The target was an HTH merR-type domain-containing protein from Sphingomonadales.

Target sequence: MHILEDRFTTGQVLDATCLPNHTLQSWLKRDLLIGKPGAPIEGGGVSGAHRRFTFFTVMEIAIAKELIETGLSAANAIKAAQHFAHVGEGPVYGNPERWPSLPFLNFGMAARTLLCVSGDKSIEILWELKTDVIPTIRSRLRSTSFIVLEVDEVFDRVVKRLGHDPRAVMAEAYKVDTE

Starting binder: MVAFYLFSVGNSFYIKLKADTYSETVILTEDEEEAREIFKRGVEALKKGEEAAEDFMDELAKEYN

A model of the two together, with the target as the first chain:
């Protein structure tokens, strides 16, 4: 029932992320992905281990794919994706400001979650839509050019393709009513 | 305002630089003693100012990213 506790098959990952299978197999062979926080991807054995990917790894793959399509190297894209997908913000117990893989809670706010990347560096921003974040991105990444990924859109798409409701996932994780 | 945080998730340690307008993460090592020494260096850099703290994160990115 809960997407954060579920495991997904290779087929589900390919469908949710739109990553080509040969690319996924290459990344798995090169051990580039985080399976669980601090661990490699489990499963891949003979019997019922077909569902071996966590939601966090699915989001890592989805974000990395988006970044690669903008021209970022696979190594830099995967690293930036890992920073967002496997690390959250705030206390890990209780109710953090951001769960790993999830956007910041934005119910009742005109806000988006940005992952901003230049080369091997990335930052996360809770973007209140009327604010100018360009100076912050330019200053911290120390670059005149950068990629800005609106992770809310990636999250919504992945969650829907995995058969879940993005708003319900957010409400459950952040322990808020959907009203 | 800028602050460093050290997190442990699974067997890995992460350092986060959190500002009012952004946050930045570097995934470190599984070695707690090494991670805590890195964190201590970050706190010392922050005492010199925000730019020094950001410089420190840039050096970590070169090493760990």
């Amino acid at each position: 029932m809960h997407i954060l506790e579920d495991r997904f098959t290779t087929g589900q990952v390919l469908d949710a992320t739109c990553l080509p299978n040969h690319t996924l197999q290459s990344w798995l062979k090169r051990d580039l992905l985080i399976g669980k926080p601090g661990a490699p991807i489990e499963g891949g054995g003979v019997s019922g281990a077909h569902r071996r990917f966590t939601f966090f790894t699915v989001m890592e793959i989805a974000i990395a794919k988006e970044l690669i399509e903008t021209g970022l190297s696979a190594a830099n894209a995967i690293k930036a994706a890992q920073h967002f997908a496997h690390v959250g913000e705030g206390p890990v117990y209780g109710n953090p400001e951001r769960w790993p893989s999830l956007p910041f809670l934005n119910f009742g706010m005109a806000a988006r979650t940005l992952l901003c990347v230049s080369g091997d560096k990335s930052i996360e921003i809770l973007w209140e839509l009327k604010t100018d974040v360009i100076p912050t991105i330019r200053s911290r990444l120390r670059s005149t050019s950068f990629i800005v990924l609106e992770v809310d859109e990636v999250f919504d798409r992945v969650v829907k393709r995995l058969g879940h409701d993005p708003r319900a996932v957010m409400a459950e994780a952040y322990k808020v009513d959907t009203e | 305002m800028v602050a460093f945080y050290l997190f442990s998730v699974g067997n890995s340690f992460y350092i986060k630089l959190k500002a009012d307008t952004y946050s930045e993460t570097v995934i470190l090592t599984e070695d707690e003693e090494e991670a805590r020494e890195i964190f201590k260096r970050g706190v010392e850099a922050l005492k010199k100012g925000e730019e020094a703290a950001e410089d420190f994160m840039d050096e970590l990115a070169k090493e760990y990213n």

All structures and outcomes here came from computational prediction, and none was confirmed by experiment.

The first variant put proline in place of Ile27 and glutamate in place of Asp55; it was predicted to fall far below the starting design. Ile27, on the binder's third strand, had rested against the target's Gln82 and His83, while Asp55, on the second helix, formed a salt bridge with the target's Arg142. No reliable complex emerged. Proline lacks a backbone NH and may have disrupted the strand, though the longer acid could also have contributed.

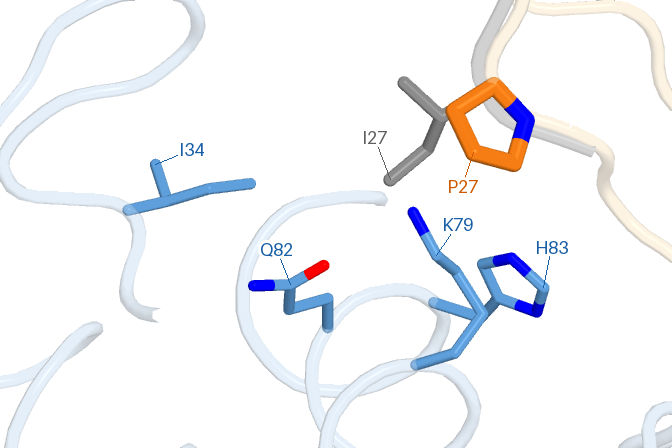
Proline in place of Ile27, overlaid on the earlier pose near the target's Gln82 and His83, with the old side chain gray, the new one orange and target residues blue. Each close-up shows one of several predicted models, with close polar atoms joined by dashes; the discussion ignores those that don't recur across predictions.

Serine in place of both Leu17 and Tyr22 brought a large loss in predicted affinity. Leu17, on the second strand, had only grazed the target's Arg140, but the loop residue Tyr22 lay against the target's Ile123, Thr136 and Arg140. The variant could not be placed with confidence. Serine offers little of the ring's packing surface, although removing the leucine might equally have weakened the binder's fold.

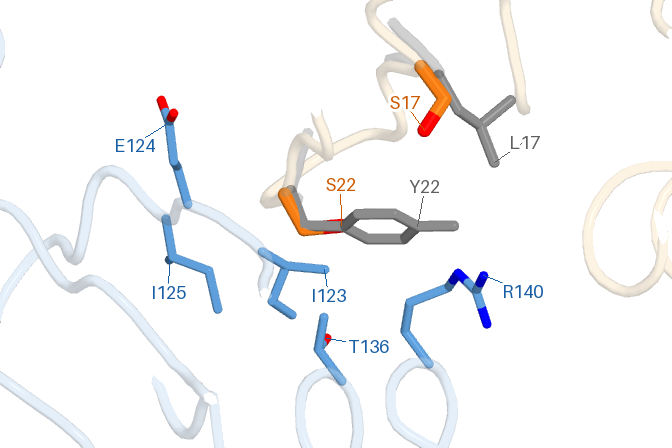
Serine in place of Tyr22 and Leu17, overlaid on the earlier pose near the target's Ile123, Thr136 and Arg140.

Given histidine in place of Thr21 and tryptophan in place of Glu51, the binder was expected to bind far worse. Both positions were peripheral: Thr21, in a loop, brushed the target's Glu124, Ile125 and Thr136, and Glu51, on the second helix, brushed its Arg142. Such faint contacts did not explain why the pose became uncertain.

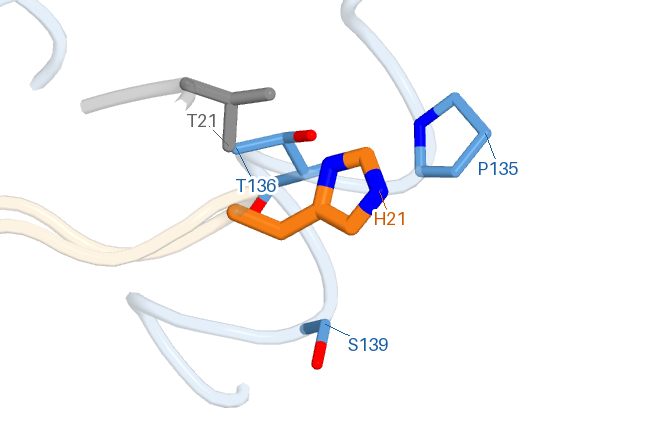
Histidine in place of Thr21, overlaid on the earlier pose near the target's Pro135, Thr136 and Ser139.

With lysine in place of Ala3 and phenylalanine in place of Tyr5, the binder gripped the target better in the prediction. Neither first-strand position held a consistent target contact before or after, so the interface offered no explanation, and neither mutation could be credited alone. This variant became the incumbent.

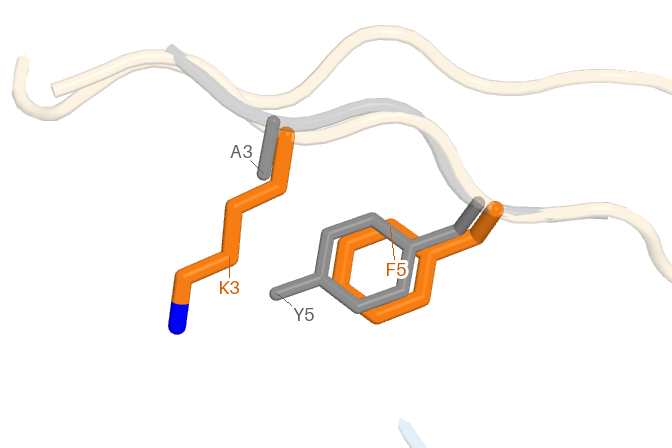
Lysine in place of Ala3 and phenylalanine in place of Tyr5, with no target residue near enough to draw.

Asparagine in place of Ser23 and aspartate in place of Glu54 were assessed together and predicted to underperform the incumbent badly. Ser23, on the third strand, had hydrogen-bonded to the target's Glu89 and paired backbone to backbone with its Glu124. Glu54, on the second helix, had packing and a backbone hydrogen bond with the target's Arg140, plus a salt bridge to Arg142. No dependable pose remained. Asparagine may have crowded the strand pairing, or aspartate may have been too short to stand in for glutamate.

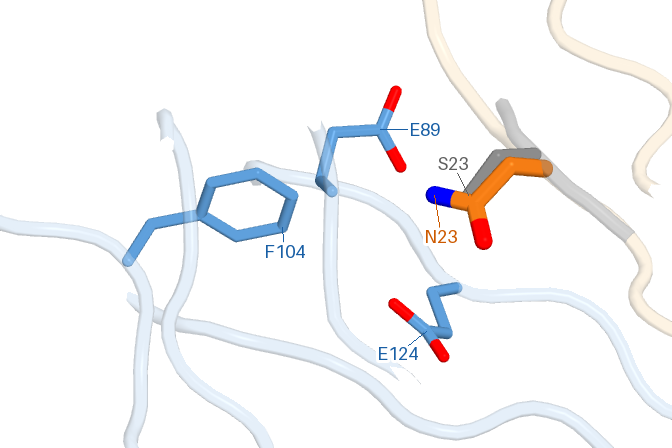
Asparagine in place of Ser23, overlaid on the earlier pose near the target's Glu89, Phe104 and Glu124.

The variant with proline in place of Glu54 and asparagine in place of Asp58 showed a steep drop in computed affinity. Asp58, a helical turn beyond Glu54, had formed salt bridges with the target's Lys121, Arg140 and Arg142. The complex was no longer modelled convincingly, plausibly because two negative charges were withdrawn from this basic patch and proline also strained the helix.

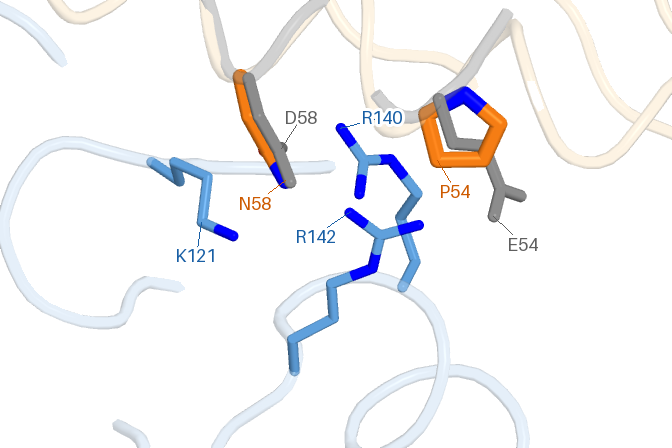
Asparagine in place of Asp58 and proline in place of Glu54, overlaid on the earlier pose near the target's Lys121, Arg140 and Arg142.

Once given serine in place of Asn11 and lysine in place of Tyr14, the binder was predicted to bind much worse. Asn11, in a loop, had scarcely reached the target's Pro37, whereas Tyr14, on the second strand, covered its Val87. The variant found no trustworthy placement. Trading an aromatic ring for a charged chain beside a hydrophobic residue seemed the likelier cause, but was not tested separately.

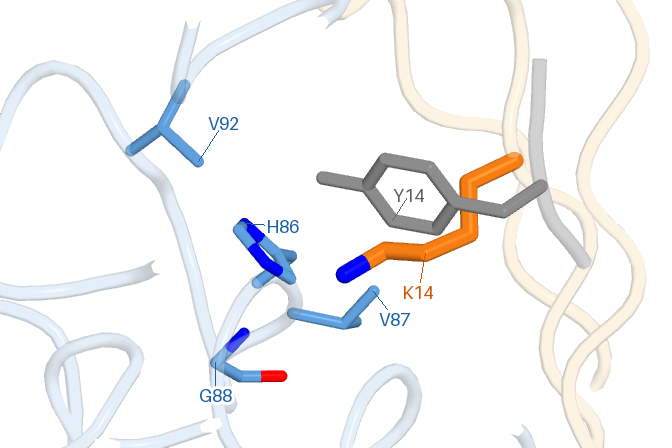
Lysine in place of Tyr14, overlaid on the earlier pose near the target's His86, Val87, Gly88 and Val92.

With glutamine in place of Glu24, the modelled grip was far weaker. This third-strand glutamate had packed against the target's Ile123 and formed a salt bridge with its Arg140, and without it the pose was unresolved. Glutamine keeps nearly the same shape, which pointed to the negative charge as the important feature.

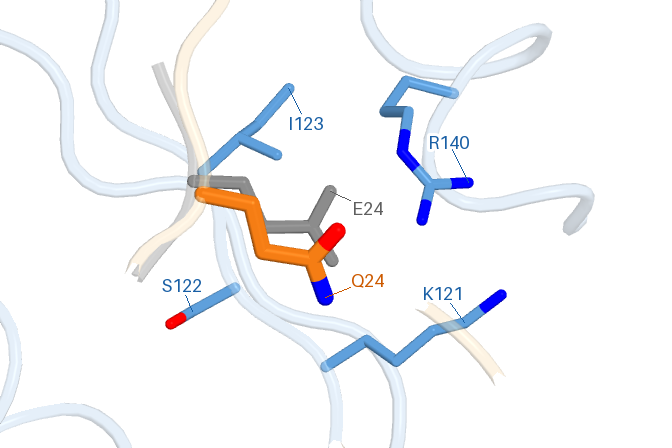
Glutamine in place of Glu24, overlaid on the earlier pose near the target's Lys121, Ile123 and Arg140.

Assessed with tyrosine in place of Ser23 and serine in place of Glu51, the binder was predicted to trail the incumbent by a wide margin. Ser23 had bonded to the target's Glu89 and Glu124, while Glu51 only skimmed its Arg142. Again no credible pose formed. Both replacements for Ser23 were larger, suggesting limited room there, though each came with a second mutation.

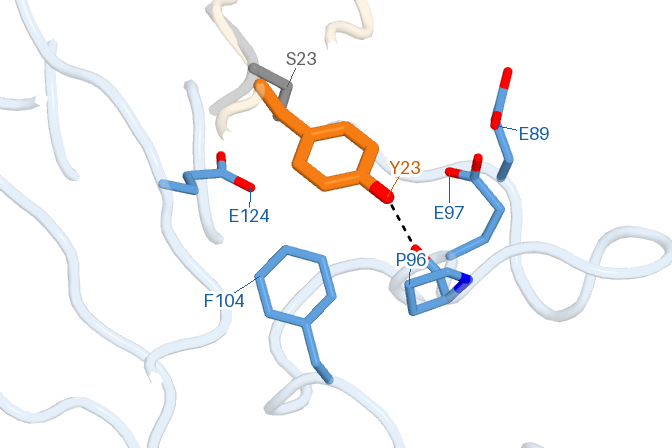
Tyrosine in place of Ser23, near the target's Glu89, Glu97, Phe104 and Glu124.

Asparagine in place of Asp58, on its own, gave a loss in predicted affinity. The salt bridges to the target's Lys121, Arg140 and Arg142 gave way to hydrogen bonds with Lys121 and Arg140, and the binder shifted. Its Phe7, Val9 and Tyr14 gained packing on the target's Val87, His86 and Ile34, respectively. Meanwhile Val9 left the target's Pro37, Asp55 lost its salt bridge to Arg142, and Asn65 lost its hydrogen bond to His83. A neutral amide apparently held the basic patch less well than a carboxylate.

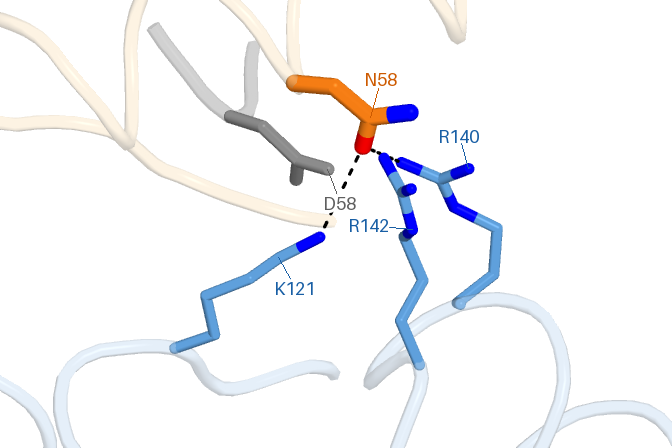
Asparagine in place of Asp58, near the target's Lys121, Arg140 and Arg142.

Given leucine in place of Gly10, the binder was expected to bind far less well. This loop glycine had made only glancing contact with the target's Pro37, yet the variant had no well-defined pose. Glycine allows backbone angles that leucine disfavors, so the turn between the first two strands may have suffered.

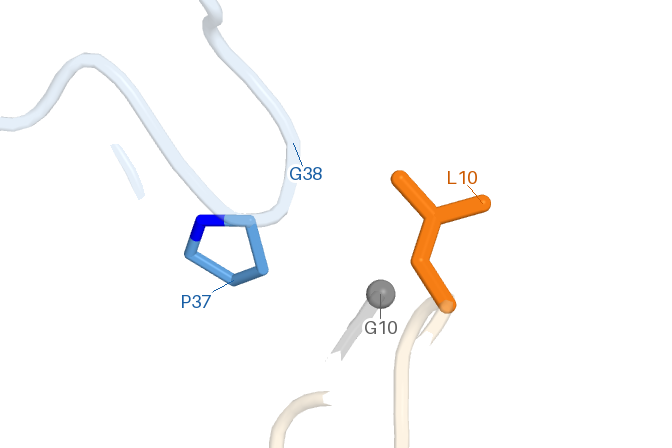
Leucine in place of Gly10, overlaid on the earlier pose near the target's Pro37 and Gly38.

With asparagine in place of Ile27, the binder's predicted grip improved. Isoleucine had leaned on the target's Gln82 and His83, whereas asparagine merely brushed His83. The binder's Phe5, Phe7 and Val9 picked up packing on the target's Gly90, Val87 and Ile34, respectively. Val9's contact with the target's Pro37, Lys18's salt bridge to Glu97 and Asn65's hydrogen bond to His83 disappeared. The gain may have come from the first strand settling against the target, and it suggested that lost packing had not been the trouble with proline here. This variant became the incumbent, retaining Lys3 and Phe5.

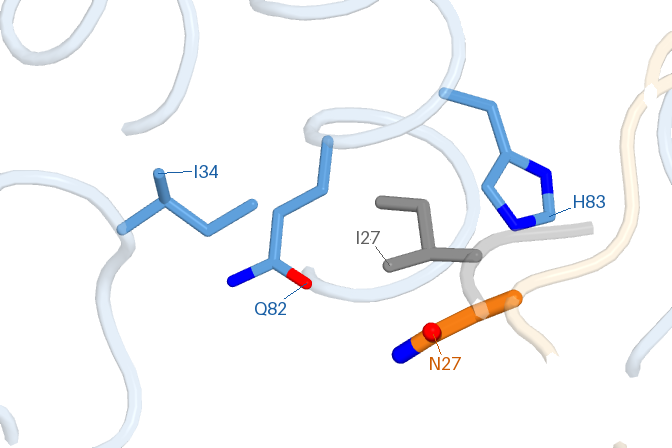
Asparagine in place of Ile27, near the target's Ile34, Gln82 and His83.

Leucine in place of Thr21 was assessed next and predicted to perform like the incumbent. Like threonine, it only skirted the target's Glu124, Ile125 and Thr136. The binder's Lys18 regained its salt bridge to the target's Glu97 without evident benefit, and the mutation was not kept.

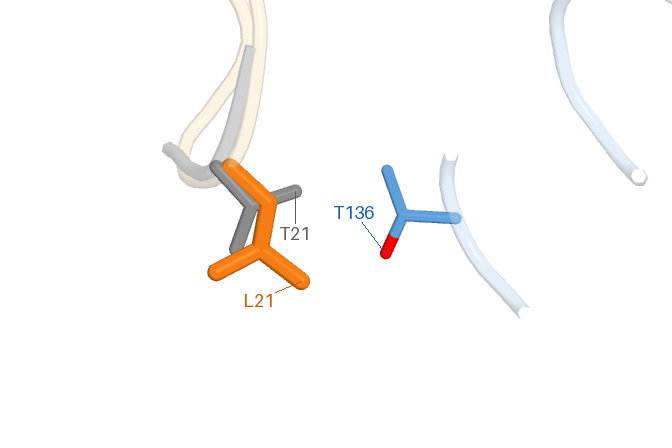
Leucine in place of Thr21, near the target's Thr136.

The variant carrying histidine in place of Val9 and glutamate in place of Asn65 showed a large fall in computed affinity. Val9, on the first strand, had touched the target's Ile34 and His86; histidine kept only His86. The terminal Asn65 had packed and hydrogen-bonded with the target's Lys79 and Asp120, whereas glutamate only grazed them and His83. The pose shifted. Poorer hydrophobic fit at Ile34, repulsion from Asp120, or both could have been responsible.

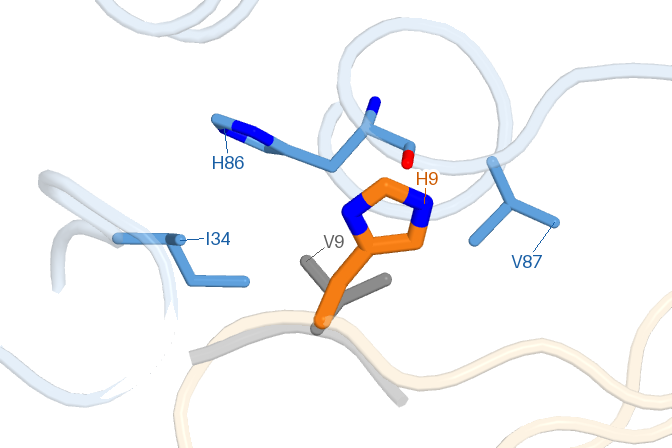
Histidine in place of Val9, near the target's Ile34, His86 and Val87.

Given leucine in place of Thr21 together with glutamine in place of Glu24, the binder was predicted to bind much more weakly. In the incumbent, Glu24 bridged to the target's Lys121 as well as Arg140 and still lay against Ile123. The pose became unreliable, and since the leucine alone had been neutral, suspicion fell on the lost charge.

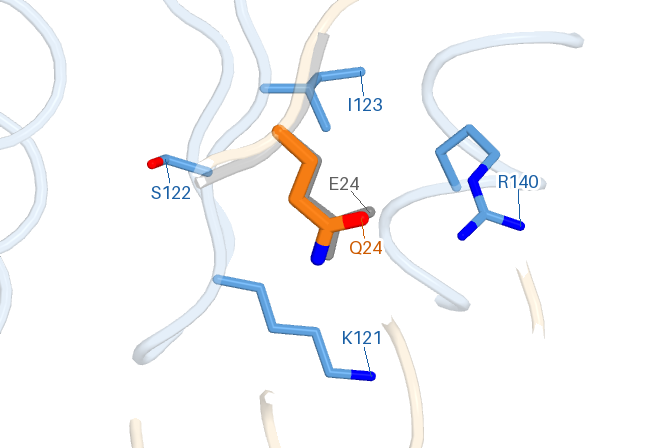
Glutamine in place of Glu24, near the target's Lys121, Ser122, Ile123 and Arg140.

With only glutamine in place of Glu24, the predicted grip was again far worse than the incumbent's. No convincing complex formed once the acid facing the target's Lys121 and Arg140 was neutralized. This mutation was therefore sufficient for the loss, both before and after Asn27 was adopted.

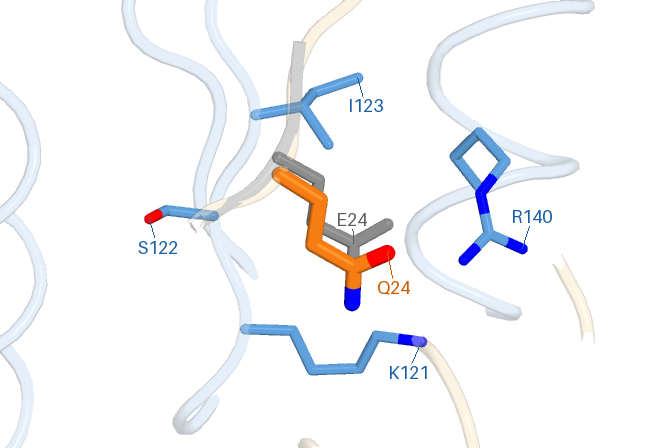
Glutamine in place of Glu24, overlaid on the earlier pose near the target's Lys121, Ile123 and Arg140.

Assessed with isoleucine in place of Glu54, the binder was predicted to underperform the incumbent heavily. Glutamate had packed along the target's Arg140, which isoleucine hardly reached. The binder's Asp55 also lost its salt bridge to the target's Arg142, and Asn65 its packing on Lys79. Although Glu54 had no salt bridge in this incumbent, its length and charge probably helped seat the helix, a reading consistent with the aspartate and proline variants.

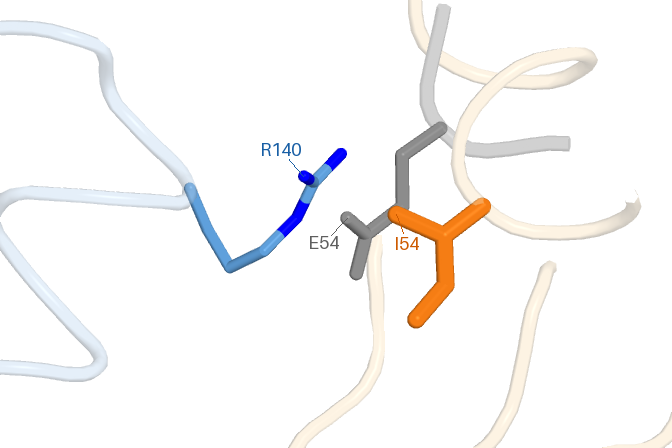
Isoleucine in place of Glu54, near the target's Arg140.

The best design carried lysine in place of Ala3, phenylalanine in place of Tyr5 and asparagine in place of Ile27. It had a confidently modelled interface and was predicted to bind far better than the start.

Final binder: MVKFFLFSVGNSFYIKLKADTYSETVNLTEDEEEAREIFKRGVEALKKGEEAAEDFMDELAKEYN

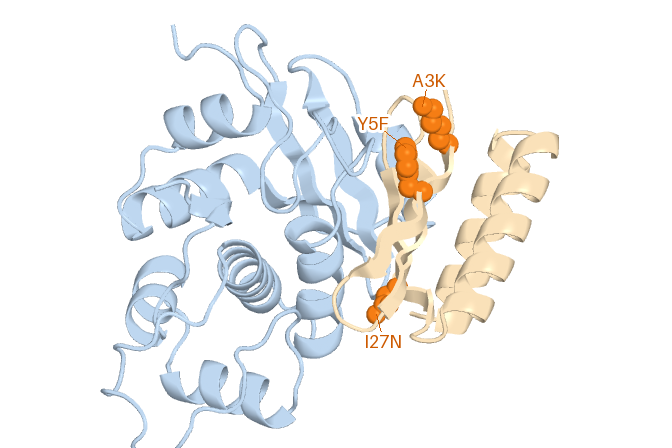
The final complex, with the target pale blue, the binder pale orange and the mutated side chains as orange spheres.

Above all, the predictions favored acidic side chains facing the target's Lys121, Arg140 and Arg142. Single mutations supported keeping the binder's Glu24, Asp58 and Glu54, and Asp55 added a salt bridge. On evidence from paired mutations, they also favored a small hydrogen-bonding residue at binder position 23, where the backbone paired with the target's Glu124, aromatic rings at 14 and 22 against the target's Val87 and Ile123, a compact hydrophobic residue at 9 and a neutral amide at 65.

The final model further placed the binder's Phe5, Phe7 and Thr25 along the target's stretch from His83 to Val92, with Lys16 and Lys18 beside its Glu89. Asparagine was preferred to isoleucine at binder position 27, while position 21 accepted leucine. The predictions argued against neutralizing the acids at 24, 54 and 58, putting leucine at Gly10 and, less certainly, enlarging Ser23 or placing proline in a strand or helix.